A tryptophan on a loop, beside a helical surface of lysines and hydrophobic side chains, is the landmark of this site. The target is a Rap1a immunity protein domain-containing protein from an unclassified Acinetobacter, and the binder is a nanobody. Every structure and binding effect here is inferred by computation, not observed.

Target sequence: MKIKLLFSSSFLLAIYSTIAFASDVEDIKPILSNNIHQRTLDERCDGHASYVMKLLKNRYNGESIAEQIELADEWSDPVYRDEIKRILSGFIYTLPIEHLESEIKYQALHTYIAAYRNCITRYS

Starting nanobody: QVQLVESGGGLVQAGGSLRLSCAASGFKNFIIEVAWYRQAPGKEREWVAAISGPPGRIKYADSVKGRFTISRDNAKNTVYLQMNSLKPEDTAVYYCYVEDWDDYWGQGTQVTVSA

A model of the two together, with the target as the first chain:
Amino acid sequence: MKIKLLFSSSFLLAIYSTIAFASDVEDIKPILSNNIHQRTLDERCDGHASYVMKLLKNRYNGESIAEQIELADEWSDPVYRDEIKRILSGFIYTLPIEHLESEIKYQALHTYIAAYRNCITRYS
Amino acid sequence: QVQLVESGGGLVQAGGSLRLSCAASGFKNFIIEVAWYRQAPGKEREWVAAISGPPGRIKYADSVKGRFTISRDNAKNTVYLQMNSLKPEDTAVYYCYVEDWDDYWGQGTQVTVSA
Repeated sequence: MKIKLLFSSSFLLAIYSTIAFASDVEDIKPILSNNIHQRTLDERCDGHASYVMKLLKNRYNGESIAEQIELADEWSDPVYRDEIKRILSGFIYTLPIEHLESEIKYQALHTYIAAYRNCITRYS
Repeated sequence: QVQLVESGGGLVQAGGSLRLSCAASGFKNFIIEVAWYRQAPGKEREWVAAISGPPGRIKYADSVKGRFTISRDNAKNTVYLQMNSLKPEDTAVYYCYVEDWDDYWGQGTQVTVSA
């Protein structure tokens, strides 16, 4: 059985715990970027994680999962379209809804970091 | 402290070109989207062009497609709008917009296209 560790609620809690010791995303990126291959991967994964963050922001702005799945069809790459749909159903829409702005922004930061690290692991 | 600094506006004859720049600083988090908007006298602010998400998703308003090009230099944290084949109807104040969960706007730069 393959464990879906990177996007489960349990994985998100573990990521929150670990990331609490990092000051912000900018402190993380310089540590990971040591060569040309790593820099290209960092750029790709920054863009991916930023987009995953947009999916979360859209949820807080009242977009349903069905609406966002339909919008995912705008991506020309069918593999990426399927990845975004899995992220929507398995991650973004499984997160608890926070109500305080500080808690929402904390969830948002950790959603970015989780998506960034997953992307780095997947394509390194 | 978040700052957006716009430059490159001015007066130009129809058919001419201008390049707008927006230098962004003070962002400690990721940037979701960068965009240009414009507002002509007596009209509502309208969207012009945006860059968001991977892989560098770029979109344009129909009125500027083929004439304007948005680009981003991540190393300089700067967004550009190259405006070619300018028309008098492109006359407006152009605003830089950056989304970092919160919305940030520049002060605007005037573009005037004379007949």

Numbering runs sequentially along each chain, with no antibody scheme. Substitutions are always in the binder, and each variant is built on the running best and compared with it.

Q: The starting nanobody has no reliable placement, so its contacts are unknown. What is the predicted verdict on N29F in CDR1, P54A in CDR2 and D100T in CDR3 together: tighter, looser, or the same binding?

A: Tighter, and all three are kept. F29 rests on target M53 and A108. A54 lies against target G47 and H48, with a backbone-to-backbone hydrogen bond to G47, and the T100 backbone bonds to target K57. Each loop gains a foothold, so the credit cannot be divided.

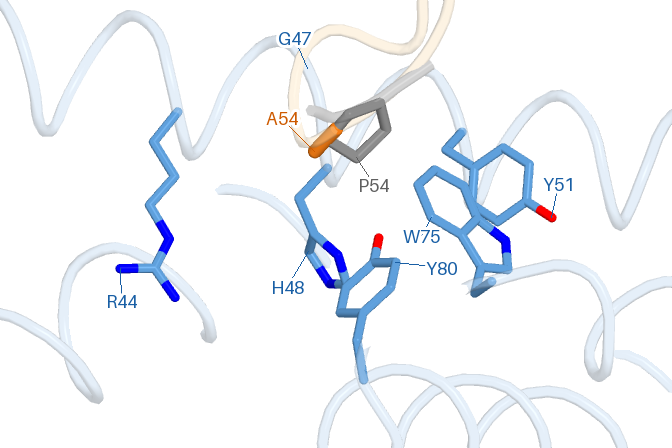
P54A near target G47, H48, Y51 and W75, with the old side chain gray, the new one orange and target residues blue. In every panel, a dashed line is a polar contact in that particular model; only those that persist from model to model count as bonds in the text.

Q: Binder F30 sits against target V25, K29 and Y112, while binder G53 grazes target G47 and Y51. Is F30W with G53Q a predicted upgrade or downgrade?

A: A downgrade, and the model cannot place it reliably. Both substitutions add bulk, so crowding is plausible, though either could be responsible.

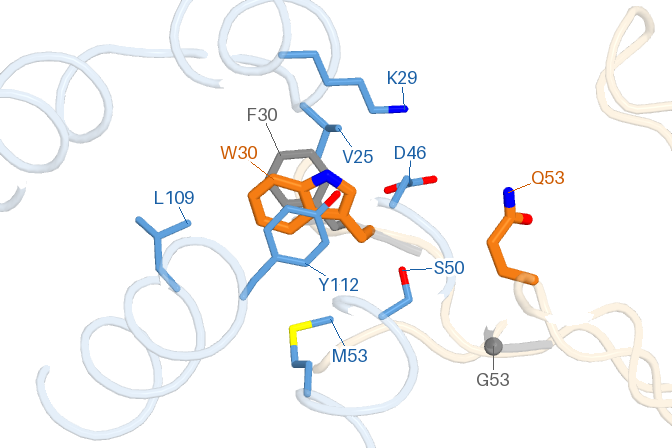
F30W and G53Q, with target V25, K29, S50 and Y112.

Q: In CDR3, D102 forms a salt bridge with target K105 but lies near the like charge of target E101. Is D102G expected to lose or gain affinity?

A: It loses heavily in the prediction, leaving no dependable pose. Glycine removes the salt bridge along with the repulsion, and its flexibility may also unsettle the loop.

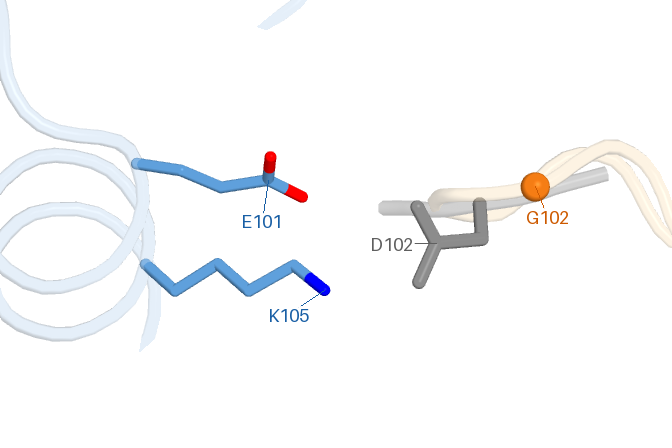
D102G laid onto the earlier pose, beside target E101 and K105.

Q: Binder I32 nestles against target M53 and K54. Binder R57 pairs with target E74 and leans on W75. Would I32R with R57T help or hurt the modelled interaction?

A: Hurt, badly, and the placement becomes uncertain. Arginine at 32 would bring positive charge toward target lysines, while threonine at 57 gives up a salt bridge. Neither effect is isolated.

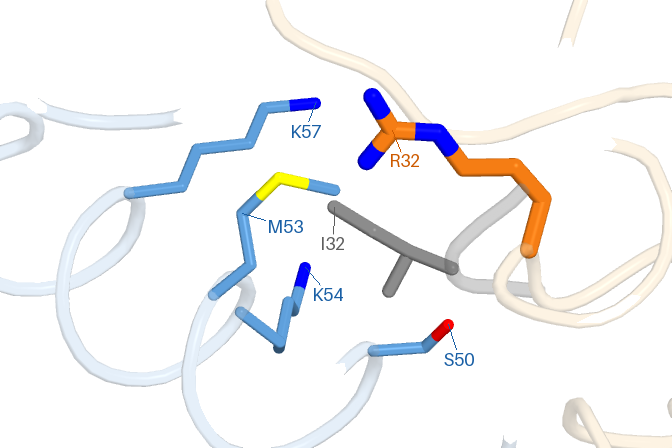
I32R laid onto the earlier pose, with target S50, M53, K54 and K57.

Q: The backbone of binder I31 hydrogen-bonds to target S50, and binder D103 pairs with target K57. Does I31L with D103Y give tighter, looser or unchanged predicted binding?

A: Much looser, with no trustworthy pose. Leucine could in principle keep a backbone bond, whereas tyrosine cannot replace a negative charge, making D103Y the likelier suspect.

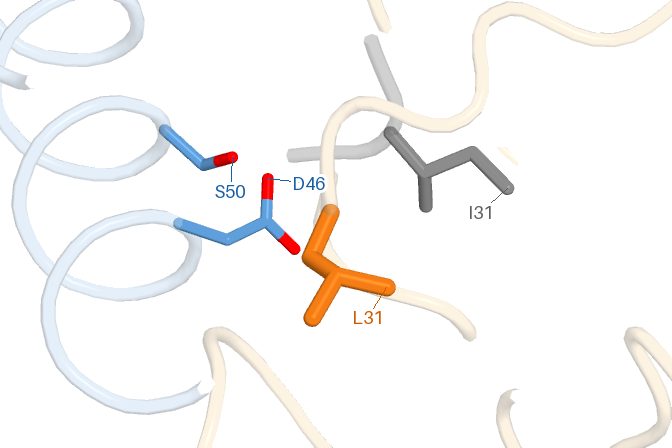
I31L laid onto the earlier pose, near target D46 and S50.

Q: Binder K28 has no consistent partner, and F30 still meets target V25, K29 and Y112. Is K28T with F30G computed to be an upgrade or a downgrade?

A: An upgrade, and both are carried forward. The nanobody shifts: T28 brushes target L109, G30 lies lightly by target D46, S50, M53 and Y112, and binder N74 gains a hydrogen bond to target E43. Shedding the ring may let CDR1 settle better, consistent with the poor showing of the F30W variant.

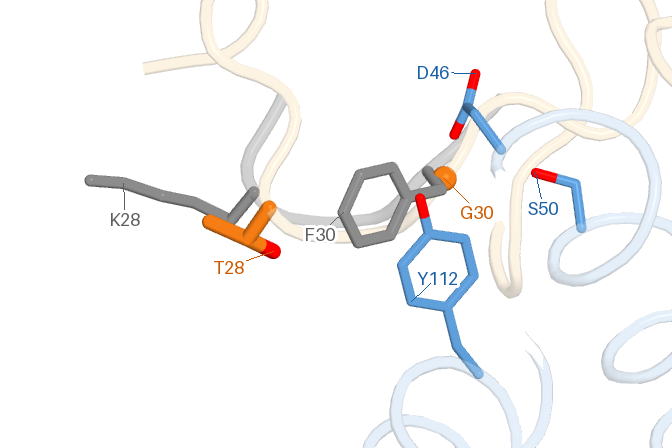
F30G and K28T, with the old binder laid onto the new pose near target D46, S50 and Y112.

Q: Binder G53 now only skims target G47. Does G53T lose or gain predicted affinity?

A: It gains, and becomes the running best. T53 lightly meets target G47 and S50, the pose moves, and binder N74 loses its bond to target E43. These faint contacts explain little. A compact, branched residue may steady CDR2 where the longer glutamine might not fit.

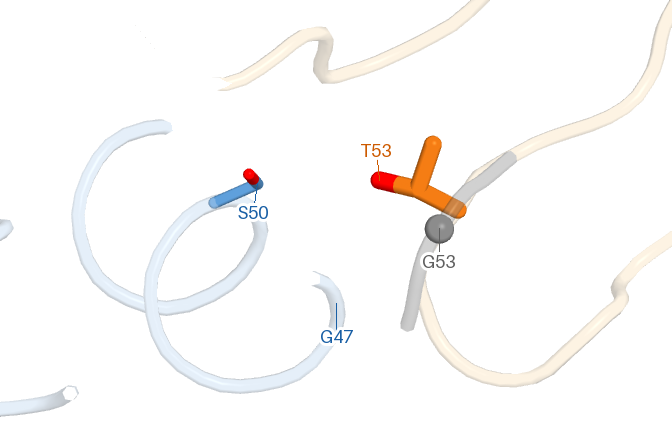
G53T beside target G47 and S50.

Q: Binder I32 is seated on target S50, M53 and K54. Would I32T be expected to help or hurt?

A: Hurt, by a large computed margin. T32 retains target S50 and K54 but misses M53. Binder F29 also leaves target M53 and A108, and binder A54 leaves target Y51. A polar hydroxyl probably suits this spot poorly, since methionine and the stem of lysine offer nonpolar surface.

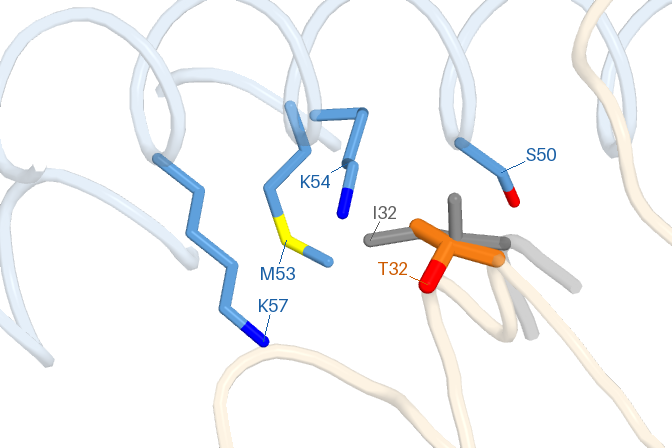
I32T among target S50, M53, K54 and K57.

Q: In CDR3, E99 lies along target K54 and forms salt bridges with K54 and K57. What is the modelled verdict on E99Q?

A: Far looser, and no convincing placement remains. Glutamine keeps nearly the same shape but has no charge, which strongly suggests that these lysines need an acidic partner.

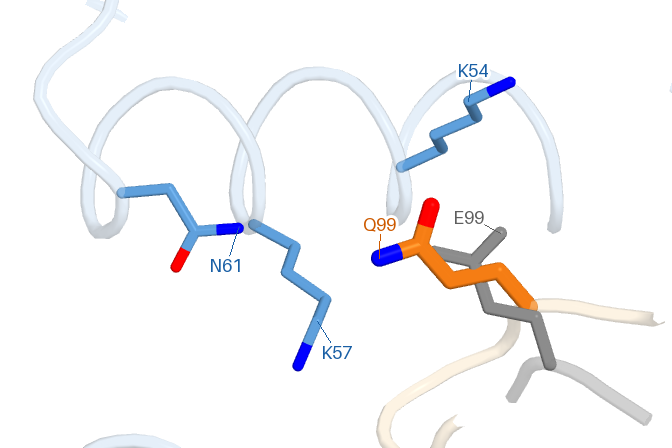
E99Q near target K54, K57 and N61.

Q: In CDR2, S52 makes no lasting contact, and R57 pairs with target E74. Is S52L with R57I a predicted upgrade or downgrade?

A: A downgrade. The pose shifts and neither new side chain finds a regular partner. Binder A54 gains target G47, but binder F29 loses target A108. The salt bridge seems to be surrendered for little return.

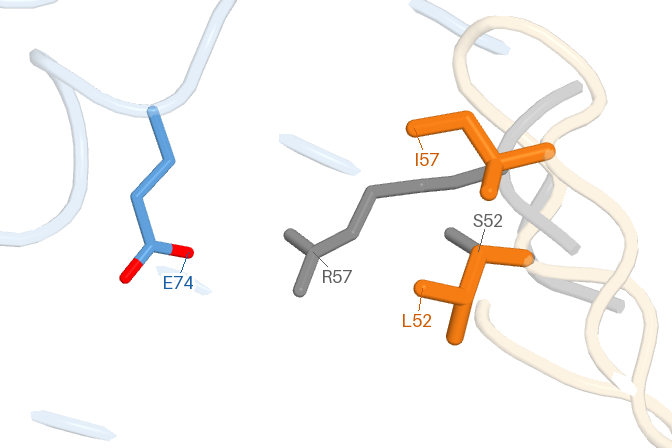
R57I and S52L, with target E74.

Q: Binder P55 rests on target W75, S52 is unengaged, and R57 pairs with target E74. Do S52L, P55G and R57I together lose or gain modelled affinity?

A: They gain, and all are kept. In a shifted pose, L52 presses on target Y51 and W75, I57 on W75, and A54 on G47. G55 has no steady partner, and binder F29 leaves target M53 and A108. Only P55G separates this variant from the previous one, so replacing the rigid proline likely lets the hydrophobic side chains reach the aromatic rings.

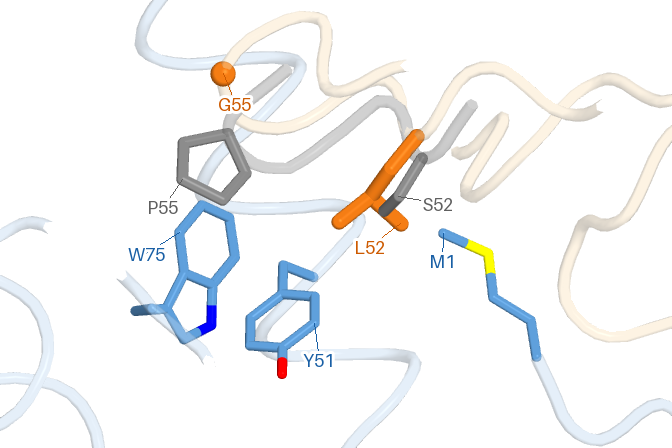
S52L and P55G, with target Y51 and W75.

Q: Binder I32 covers target S50, M53 and K54, while Y104 has no persistent contact. Would I32A with Y104R help or hurt predicted binding?

A: Hurt, severely, with the pose left in doubt. Alanine probably leaves too little hydrophobic bulk at 32, though the added positive charge in CDR3 may contribute.

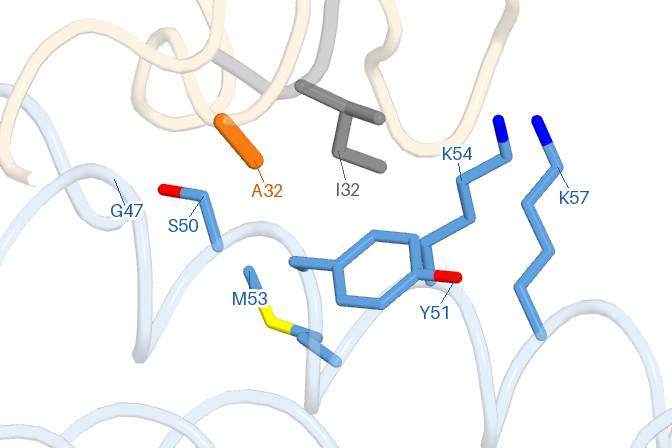
I32A among target S50, Y51, M53 and K54.

Q: Binder F27 has no stable contact, and F29 meets target P30, L109 and Y112. Binder W101 spans target M53, L56, K57, Y60, I104, K105 and A108. Are F27M, F29S and W101Y together expected to bind tighter, looser or the same?

A: Looser. M27 stays unengaged, and S29 only grazes target D46 and Y112. Y101 keeps the position's backbone bond to target K57 but loses L56, Y60 and K105. The pose shifts, and binder G30 gains a backbone bond to target D46, apparently too little to offset the reduced aromatic coverage.

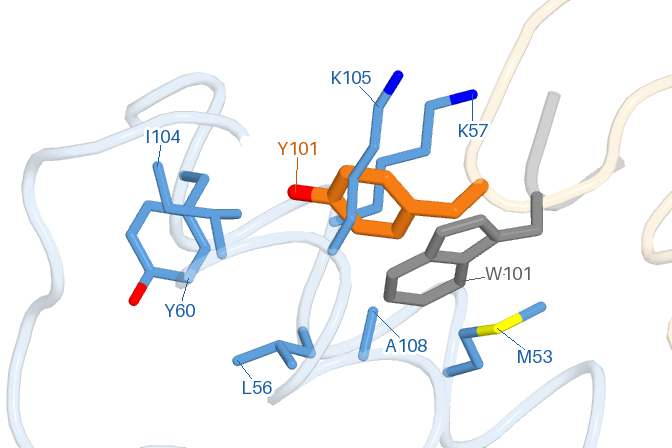
W101Y among target M53, L56, K57, Y60, I104 and A108.

Q: Binder F29 lies on target P30, L109 and Y112, and D102 now only brushes target K57 and K105. Is F29Y with D102I an upgrade or a downgrade in the model?

A: An upgrade, and both are adopted. Y29 holds target L109 and Y112, while I102 has no steady partner, so the contacts do not explain the gain. The aspartate's salt bridge had already faded, and isoleucine may restrain the loop as glycine could not.

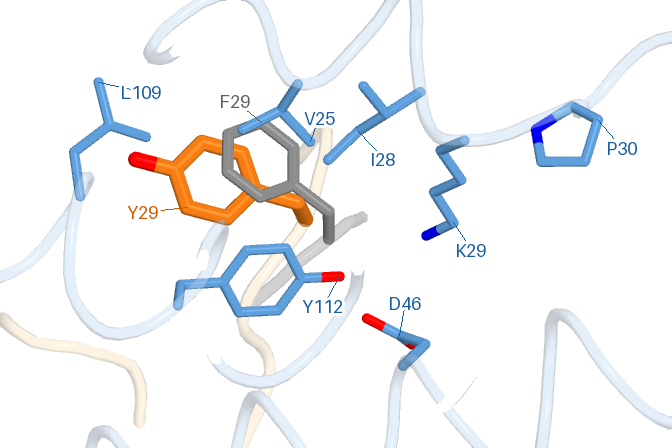
F29Y near target P30, L109 and Y112.

Q: Binder Y29 leans on target L109 and Y112, I102 is unengaged, and D103 pairs with target K57. Does combining Y29F, I102L and D103A lose or gain predicted affinity?

A: It loses a great deal, and the pose becomes unreliable. Phenylalanine served at 29 before, and leucine resembles isoleucine, so suspicion falls on removing the charge at 103.

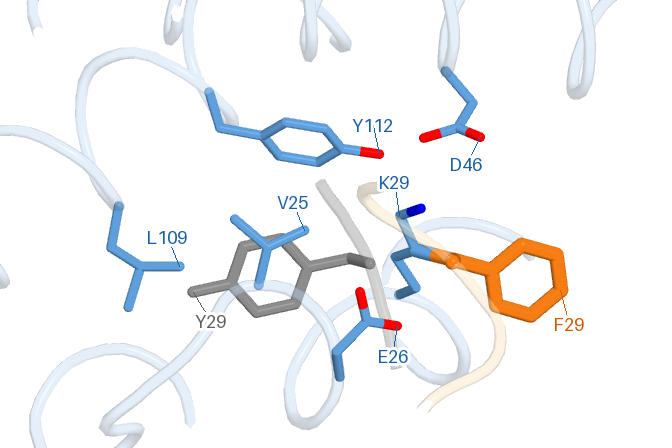
Y29F near target V25, L109 and Y112.

Q: Binder Y29 touches target L109 and Y112, I32 touches target S50, M53 and K54, and the T100 backbone bonds to target K57. Would Y29R, I32M and T100V help or hurt the computed interaction?

A: Hurt, greatly. In a shifted pose, R29 meets target V25 and I28, pairs with D42 and hydrogen-bonds to Y112. Binder F27 and T28 engage target E26, and M32 reaches target M53, K54 and K57. However, V100 loses the backbone bond, I31 its bond to target S50, and A54 and E99 their packing on target G47 and K54. Gains at the rim seem to cost the center.

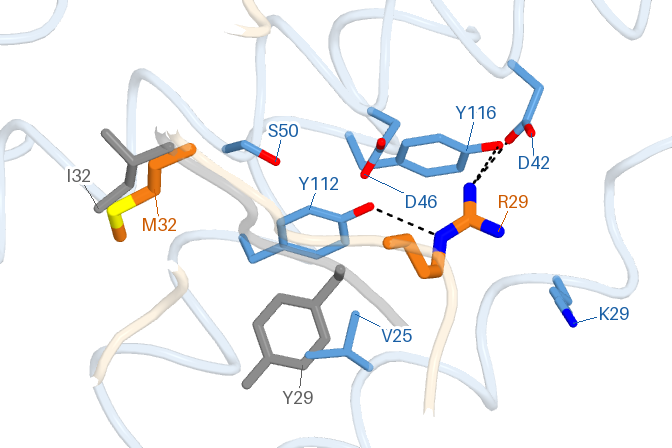
Y29R and I32M, with the old binder laid onto the new pose near target V25, D42, S50 and Y112.

Q: Binder L52 and A54 both contact target Y51 and W75, A54 also touches G47, and binder D103 pairs with target K57. What is the predicted verdict on L52I, A54R and D103W together?

A: Much looser, without a credible placement. Arginine may crowd the spot that alanine fits, and tryptophan removes the charge at 103. Altered branching at 52 could also matter.

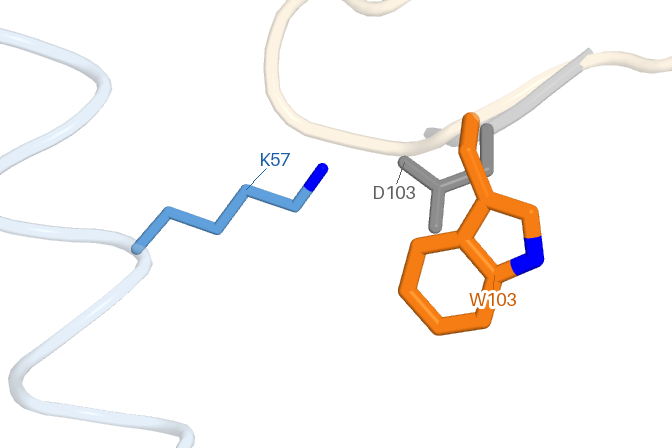
D103W laid onto the earlier pose, beside target K57.

Q: Binder Y29 remains on target L109 and Y112, and I32 on target S50, M53 and K54. Is Y29R with I32V a predicted upgrade or downgrade?

A: Neither; it is a sideways move, and the running best stays. R29 contacts target V25 and P30, pairs with D42 and bonds to Y112. V32 keeps target S50 and K54. Binder G30 gains a backbone bond to target D46 as I31 loses its bond to S50. Valine misses target M53 just as threonine did, hinting that polarity was threonine's problem. The earlier Y29R variant probably suffered from I32M or T100V.

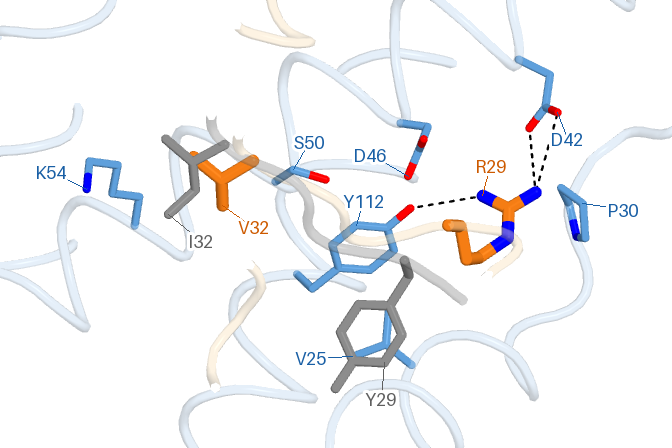
Y29R and I32V, with target V25, D42, S50, K54 and Y112.

The best design overall is the one that adopts F29Y and D102I. It has a confidently modelled interface and is predicted to bind far better than the start.

Final nanobody: QVQLVESGGGLVQAGGSLRLSCAASGFTYGIIEVAWYRQAPGKEREWVAAILTAGGIIKYADSVKGRFTISRDNAKNTVYLQMNSLKPEDTAVYYCYVETWIDYWGQGTQVTVSA

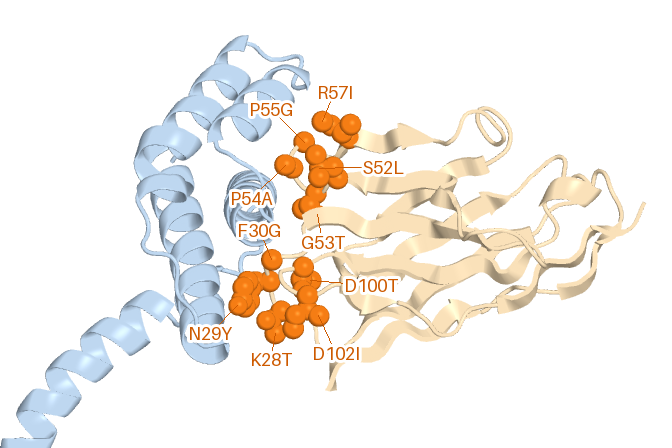
The final complex, with the target pale blue, the binder pale orange and side chains that differ from the start as orange spheres.

The predictions favor acidic side chains facing target K54 and K57. Binder E99 has the clearest support, and every variant replacing D103 fares much worse, although always alongside other substitutions. Nearby, the binder's broad W101 ring covers the hydrophobic patch around target M53, L56, Y60 and I104, while the backbones of T100 and I31 bond to target K57 and S50.

In CDR1, the models favor a branched hydrophobic residue at 32, little bulk at 30, and tyrosine at 29 against target L109 and Y112, with arginine a possible alternative there. In CDR2, they favor L52 and I57 against target W75, enabled by glycine at 55, and compact T53 and A54 near target G47. They disfavor neutralizing the acids at 99 and 103, placing polar or tiny residues at 32, and probably forcing long side chains into 53 or 54.